Mutations in an antibody Fv directed at a repressor protein

The Fv covers a largely helical surface of the repressor protein, where exposed leucine and isoleucine side chains lie beside charged residues and polar loops. All structures and binding outcomes described here come from computation, and none has been measured.

Target sequence: MKLNTEKIRELRLSKGFTQIEVAETIGYTNRNSYSQVETGKREPNLHRLSLLANLYEVTIDELMK

Starting Fv: VH: EVQLVQSGAEVKKPGESLKISCKGSGYTSRDYFIGWVRQMPGKGLEWMGIIYPADGSARYSPSFQGQVTISADKSITTAYLQWSSLKASDTAMYYCARLSWVNGKLFEYWGQGTLVTVSS VL: DIVMTQTPLSSPVTLGQPASISCRSSQSLLDSDGESYLSWLQQRPGQPPRLLIYKASNRASGVPDRFSGSGAGTDFTLKISRVEAEDVGVYYCMQNVETILTFGGGTKVEIK

The two are predicted to dock like this:
Amino acid sequence: MKLNTEKIRELRLSKGFTQIEVAETIGYTNRNSYSQVETGKREPNLHRLSLLANLYEVTIDELMK
Amino acid sequence: EVQLVQSGAEVKKPGESLKISCKGSGYTSRDYFIGWVRQMPGKGLEWMGIIYPADGSARYSPSFQGQVTISADKSITTAYLQWSSLKASDTAMYYCARLSWVNGKLFEYWGQGTLVTVSS
Amino acid sequence: DIVMTQTPLSSPVTLGQPASISCRSSQSLLDSDGESYLSWLQQRPGQPPRLLIYKASNRASGVPDRFSGSGAGTDFTLKISRVEAEDVGVYYCMQNVETILTFGGGTKVEIK
Repeated sequence: MKLNTEKIRELRLSKGFTQIEVAETIGYTNRNSYSQVETGKREPNLHRLSLLANLYEVTIDELMK
Repeated sequence: EVQLVQSGAEVKKPGESLKISCKGSGYTSRDYFIGWVRQMPGKGLEWMGIIYPADGSARYSPSFQGQVTISADKSITTAYLQWSSLKASDTAMYYCARLSWVNGKLFEYWGQGTLVTVSS
Repeated sequence: DIVMTQTPLSSPVTLGQPASISCRSSQSLLDSDGESYLSWLQQRPGQPPRLLIYKASNRASGVPDRFSGSGAGTDFTLKISRVEAEDVGVYYCMQNVETILTFGGGTKVEIK
């Protein structure tokens, strides 16, 4: 089970969010933590993944490959 | 208080279908997952998969992808584990557990288990 | 997937003596919040699993203080300071730092 990092980046850009805004919303204290999610170097835990899905107004399934 | 009550033990034959349930009560938040865990006789715990009832998204461990279906009906706070065609190797105890995000306590609440016996 | 390796597989212990169980992960369980997302579960004979320790060192509700967890990153330890008869069972570590959860293989604690 893997994140769809291309889709996740596209969703952020389409919603007009900065990486800092997303990081804060899903509970990261550091923008680099979310940047690493988009590059595939970091996988959020299930809680953060549910927050991300809610922020982007999609299901968790839509964030995954 | 949070409780998870699983459906009763099942005795089945190979090739039959089966759907077992895990009904929750006492929830104060909708921000949770329900996970399913298999324990074969005399063996350890195996993570099968998880469902987010709020949106119906289910994720499976690689070993169980395509082998079972996990679903939920959030209106009655119930999760399901389902086989379309049982095998003798599906004989095991099956547990559900609630994964809560508040304070990071995963698996704080467990169902009592459902014993599934598949034999000819 | 993160591989969780427990040692020993079996730990026979005299009543009243300490027990120590090790869990090693193939990748760091450290999250950006500074916590290591490692849990310990206890499964008594014939019972469902029970949460003992979460985030490496925090005792769950109702867990006696003779149970303690320590470690960070990739190396973790569960200690029972004085084993009682009710502590017989199998202990599992588990990671929840990623979306796919994984269990260790289990350590059986028994009275000799």

Numbering is sequential along each chain, and binder residues carry the prefix VH or VL. Initially, VH lies over target L46, S50 and I60, while VL reaches toward Y28, E43 and R48. Each mutant is built on and compared with the reference, the best design so far.

In VH N103S/VL S32D, the original asparagine has no steady target contact and the original serine rests against target Y28. The predicted grip is tighter, and the mutant becomes the reference. VL D32 keeps that contact and hydrogen-bonds to target T29, S33 and the backbone of T29 and N30, while VH R59 gains a bond to the M1 backbone. A carboxylate plausibly suits this loop's hydrogen-bond donors, although the mutations are not tested separately.

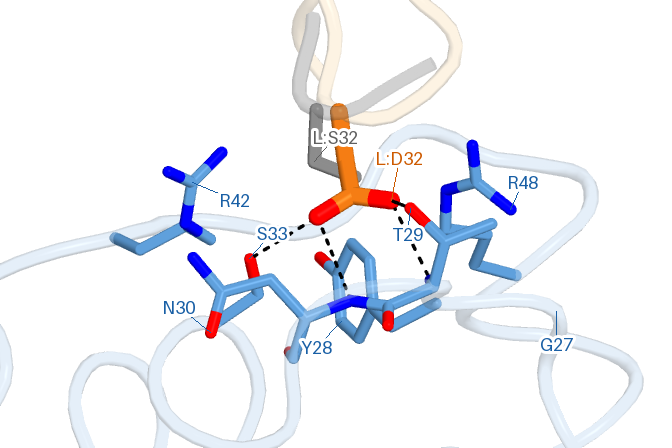
VL S32D, with the old side chain in gray, the new in orange, and target residues including Y28, T29, N30 and S33 in blue. Dashes in these pictures mark polar contacts in a single prediction; the text follows the consensus of the predictions, so the two can differ.

VH F33W/K105E replaces a phenylalanine lying against target L46, S50 and I60 and a lysine without a steady partner. The computed verdict is an improved binder, and both mutations are carried forward. VH W33 covers L46 and I60 and hydrogen-bonds to the L46 backbone, which phenylalanine's ring cannot do. VL D31 gains a salt bridge to target R42, though VH W101 loses N45 and VL D32 loses a bond to T29. Either the indole or the added negative charge could be responsible.

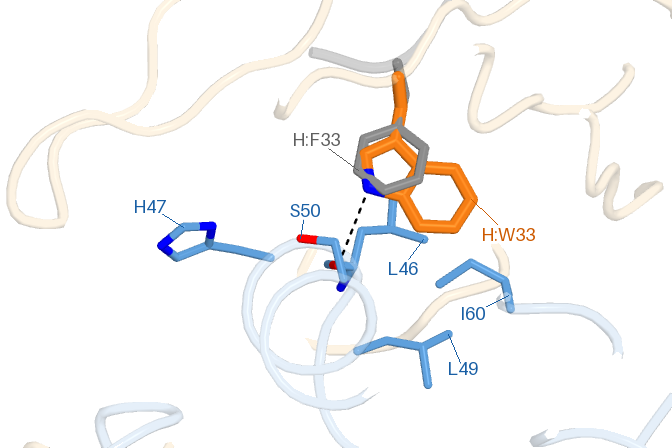
VH F33W beside target L46, S50 and I60.

VH D31E/VL V97Y alters an aspartate hydrogen-bonded to target S50 and a valine that grazes E43 and N45. The pair is predicted to disfavor complex formation. The glutamate bonds to target N54 instead, and the tyrosine only brushes R42 and N45, so the S50 bond may be surrendered for little return.

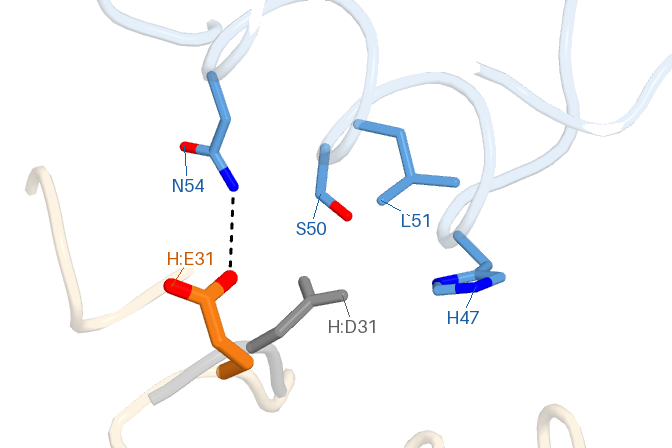
VH D31E near target S50 and N54.

VH L99K/VL D33G removes a leucine at the edge of target L46 and an aspartate salt-bridged to R48. The mutant shows a large predicted loss in affinity and cannot be placed reliably on the target. Loss of the salt bridge and a new charge near a hydrophobic patch are both plausible causes.

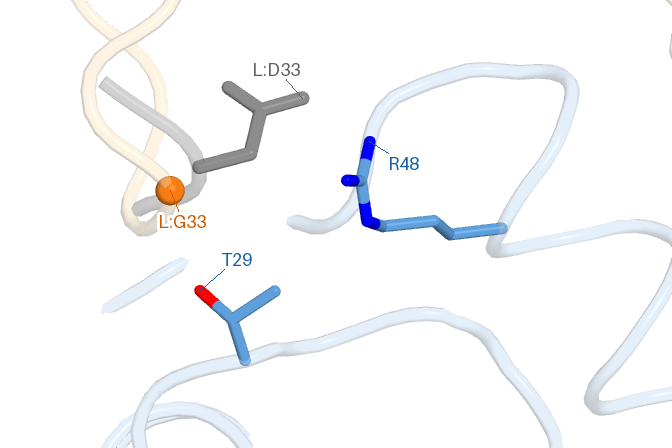
VL D33G laid onto the reference pose, with target T29 and R48.

In VH D55I/VL T99I, the aspartate touches target T59 and hydrogen-bonds to the I60 backbone, while the threonine bonds to E43 and touches L46. With these mutations, binding is expected to be far poorer. No dependable arrangement of the complex emerges, but an isoleucine side chain cannot supply either hydrogen bond, which may explain the result.

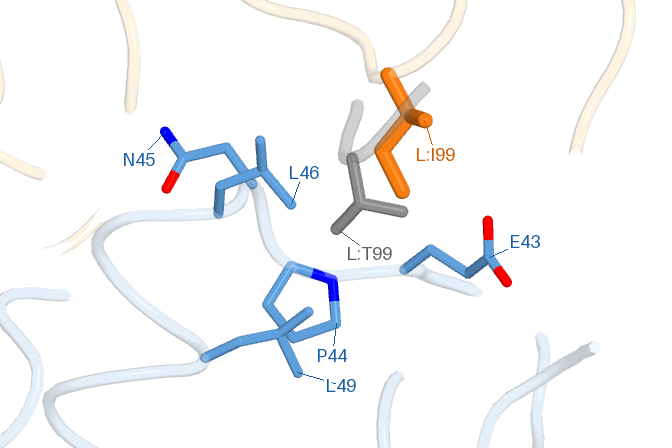
VL T99I with target E43, N45 and L46.

VH D55G/VL D33Y replaces the aspartates that engage the target I60 backbone and R48, respectively. The modelled grip is far looser, and the binding geometry is too uncertain to assign contacts. The mutant may suffer from losing a polar anchor in each chain.

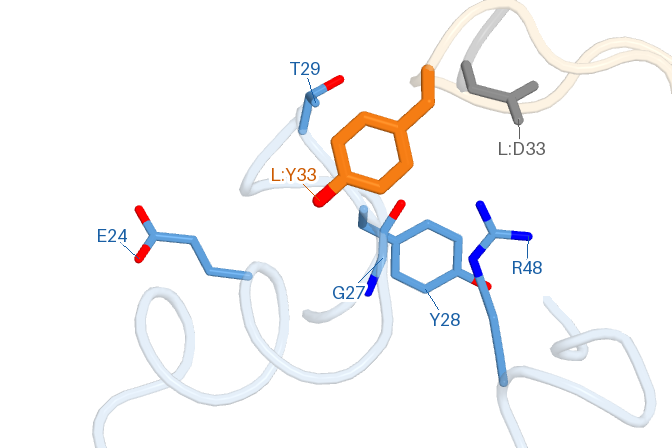
VL D33Y with target Y28, T29 and R48.

VH D31L/VL D32T changes the aspartate bonded to target S50 and the one that engages T29, N30 and S33 and, in this reference, also pairs with R48. The predicted verdict is an impaired binder. The leucine merely skims target S50 and L51. The threonine keeps the S33 bond and touches R42, but lacks the backbone bonds and salt bridge, suggesting that a hydroxyl only partly replaces the carboxylate.

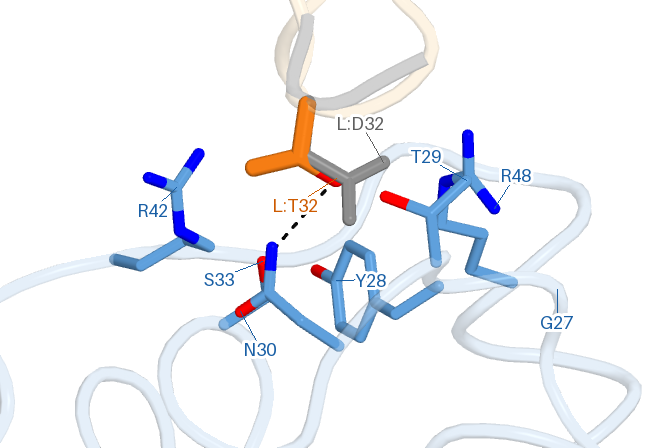
VL D32T among target T29, N30, S33, R42 and R48.

VH Y52N/D55I substitutes a tyrosine that lies on target S50 and I60 and bonds to N54, together with the aspartate at the I60 backbone. Modelling indicates that this strongly disfavors complex formation, and it yields no trustworthy placement. Removing aromatic packing and hydrogen bonding from the same loop probably undermines its hold around I60.

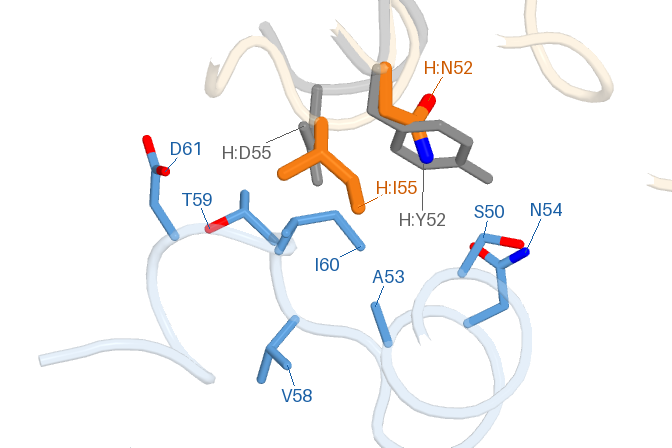
VH Y52N/D55I laid onto the reference pose, with target S50, N54, T59 and I60.

In VH S57V/VL D33F, the serine contacts target I60 and hydrogen-bonds to the side chain and backbone of D61, and the aspartate pairs with R48. Computed affinity falls far below that of the reference, and the new contacts cannot be established. Neither replacement can reproduce the original polar interactions, so either could account for the loss.

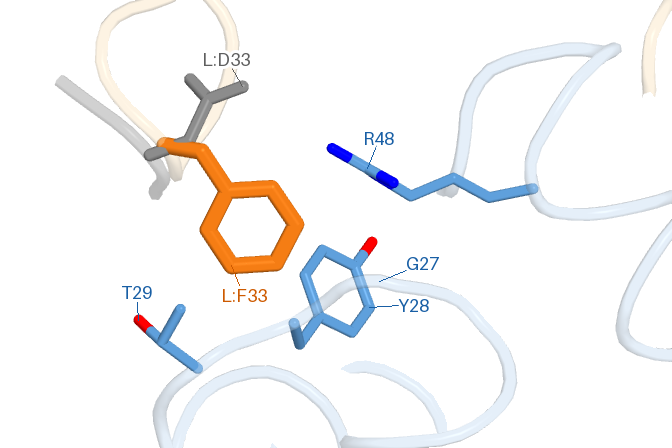
VL D33F with target Y28, T29 and R48.

VH L99W/VL V97L enlarges residues in marginal contact, the leucine with target L46 and the valine with E43 and N45. Binding is predicted to be poorer. The tryptophan finds no steady partner, the new leucine remains peripheral, and VH W101 loses its contact with L46. The extra bulk may disturb neighboring residues without adding useful packing.

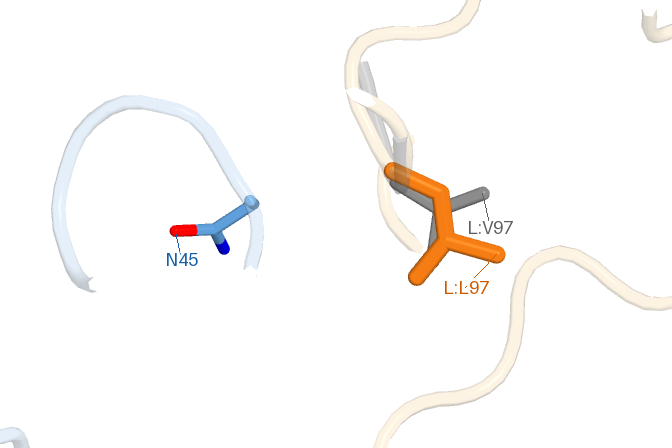
VL V97L near target N45.

VL Y37N/T99S shortens a tyrosine that lightly touches target N45 and R48 and the threonine that engages E43 and L46. The predicted grip is looser. The asparagine still grazes N45, and the serine retains L46 but releases E43. The salt bridges from VL D31 to target R42 and from VL D33 to R48 also disappear, so the original residues may help position the acidic loop.

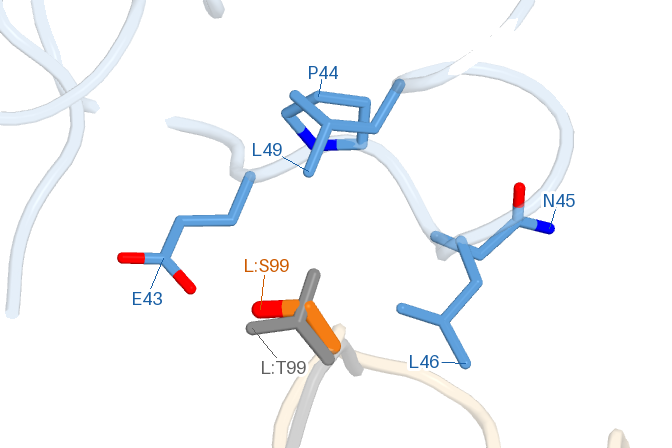
VL T99S beside target E43 and L46.

VH E108I/VL N96D exchanges a glutamate with no steady target contact and an asparagine that just reaches target N45. The computed verdict is an improved binder, which becomes the reference. The isoleucine makes no steady contact either, the aspartate stays marginal, and VH W33 gains packing against target S50. These contacts do not readily explain the improvement.

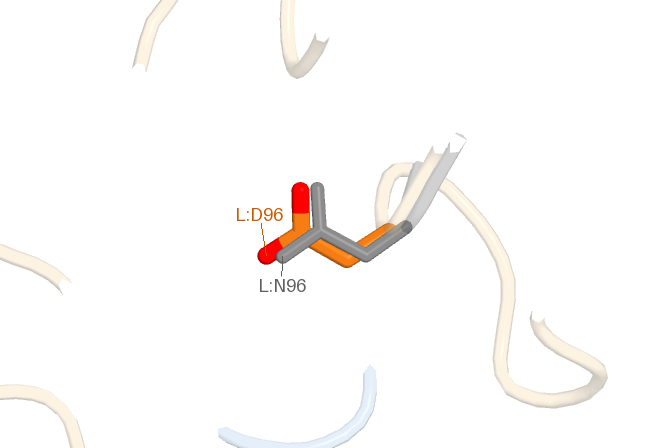
VL N96D, with no target residue close enough to be drawn.

VH S57L/W101Q replaces the serine bonded to target D61 and a tryptophan resting on L46 and H47. The pair is predicted to weigh heavily against complex formation. The leucine touches target M1, I60 and D61 without the serine's hydrogen bonds, and the glutamine retains only H47. VH W33 also loses S50, and VH Y52 its bond to N54. New contacts from VH D55 to I60 and D61 apparently do not compensate.

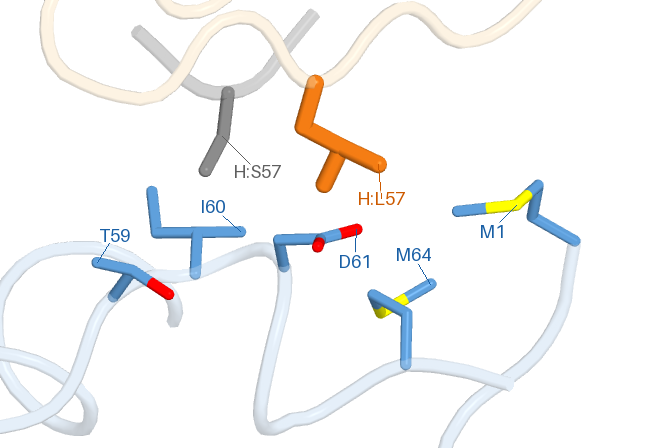
VH S57L with target M1, I60 and D61.

VL D33E/D96N lengthens the aspartate paired with target R48 and restores the asparagine beside N45. The mutant shows a loss in modelled affinity. The glutamate keeps the salt bridge and touches target T29, while the asparagine remains marginal. VH W33 and VH R59 gain bonds to the target backbone, but the VL D32 backbone loses its bond to T29. The longer acid may shift the loop, or the reversion may remove a useful charge.

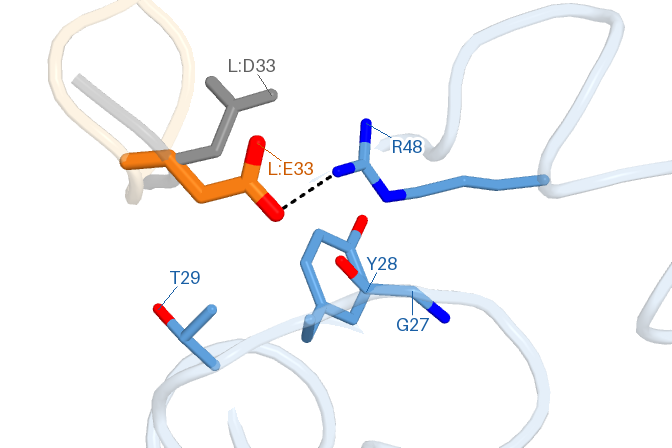
VL D33E beside target T29 and R48.

VH S57Y/VL Y37F changes the serine bonded to target D61 and a tyrosine that, in this reference, hydrogen-bonds to R48. Binding is expected to be poorer. VH Y57 lies against target I60, D61 and M64, and VL F37 against N45, but the original hydrogen bonds are gone, as is the salt bridge from VL D33 to R48. Added packing seems an inadequate substitute for these polar interactions.

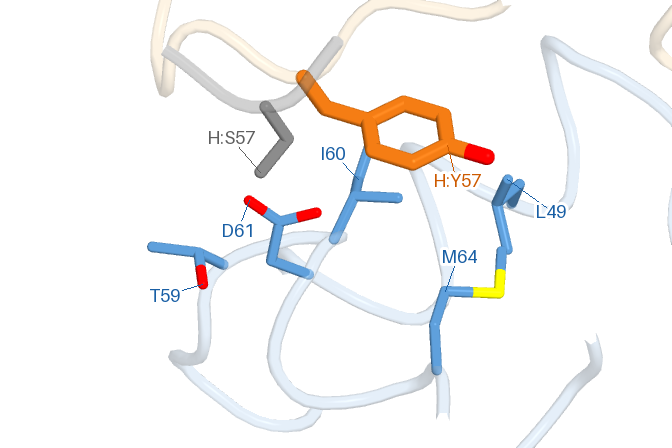
VH S57Y with target I60, D61 and M64.

The best design overall combines VH F33W/N103S/K105E/E108I with VL S32D/N96D. It is predicted to bind far better than the starting Fv, and its interface is modelled with confidence.

Final Fv: VH: EVQLVQSGAEVKKPGESLKISCKGSGYTSRDYWIGWVRQMPGKGLEWMGIIYPADGSARYSPSFQGQVTISADKSITTAYLQWSSLKASDTAMYYCARLSWVSGELFIYWGQGTLVTVSS VL: DIVMTQTPLSSPVTLGQPASISCRSSQSLLDDDGESYLSWLQQRPGQPPRLLIYKASNRASGVPDRFSGSGAGTDFTLKISRVEAEDVGVYYCMQDVETILTFGGGTKVEIK

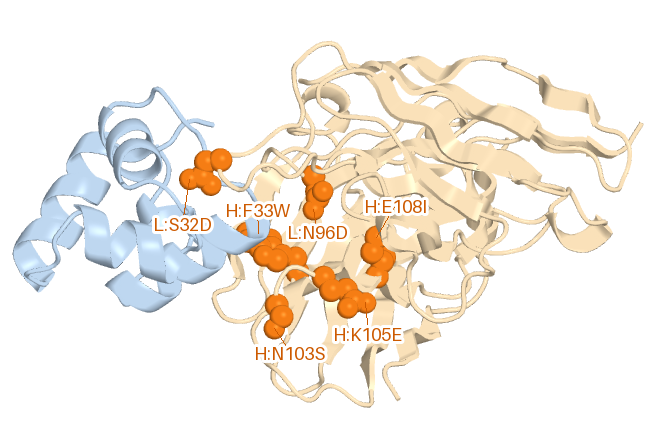
The final complex, with the target in pale blue, the binder in pale orange, and side chains that differ from the start as orange spheres.

The predictions favor a binder that covers the target's hydrophobic patch with aromatic side chains and surrounds it with short polar ones. VH W33, Y52 and W101 cover target L46, H47, S50 and I60, supported at L46 by VH I50 and VL T99 and L101. At the rim, the preferred residues are aspartate at VH 31 for target S50, aspartate at VH 55 for the I60 backbone, and serine at VH 57 for D61. In VL, aspartates at 31, 32 and 33 engage target R42, R48 and the loop around T29, with a tyrosine at 37 also bonding to R48.

The predictions argue against trading these polar side chains for hydrophobic ones or glycine, shrinking the aromatics, or adding bulk at VH 99 and VL 97. Every mutant lacking the acid at VH 55 or VL 33 is predicted to bind far worse. Because the mutations come in pairs, each preference for an individual position remains an inference.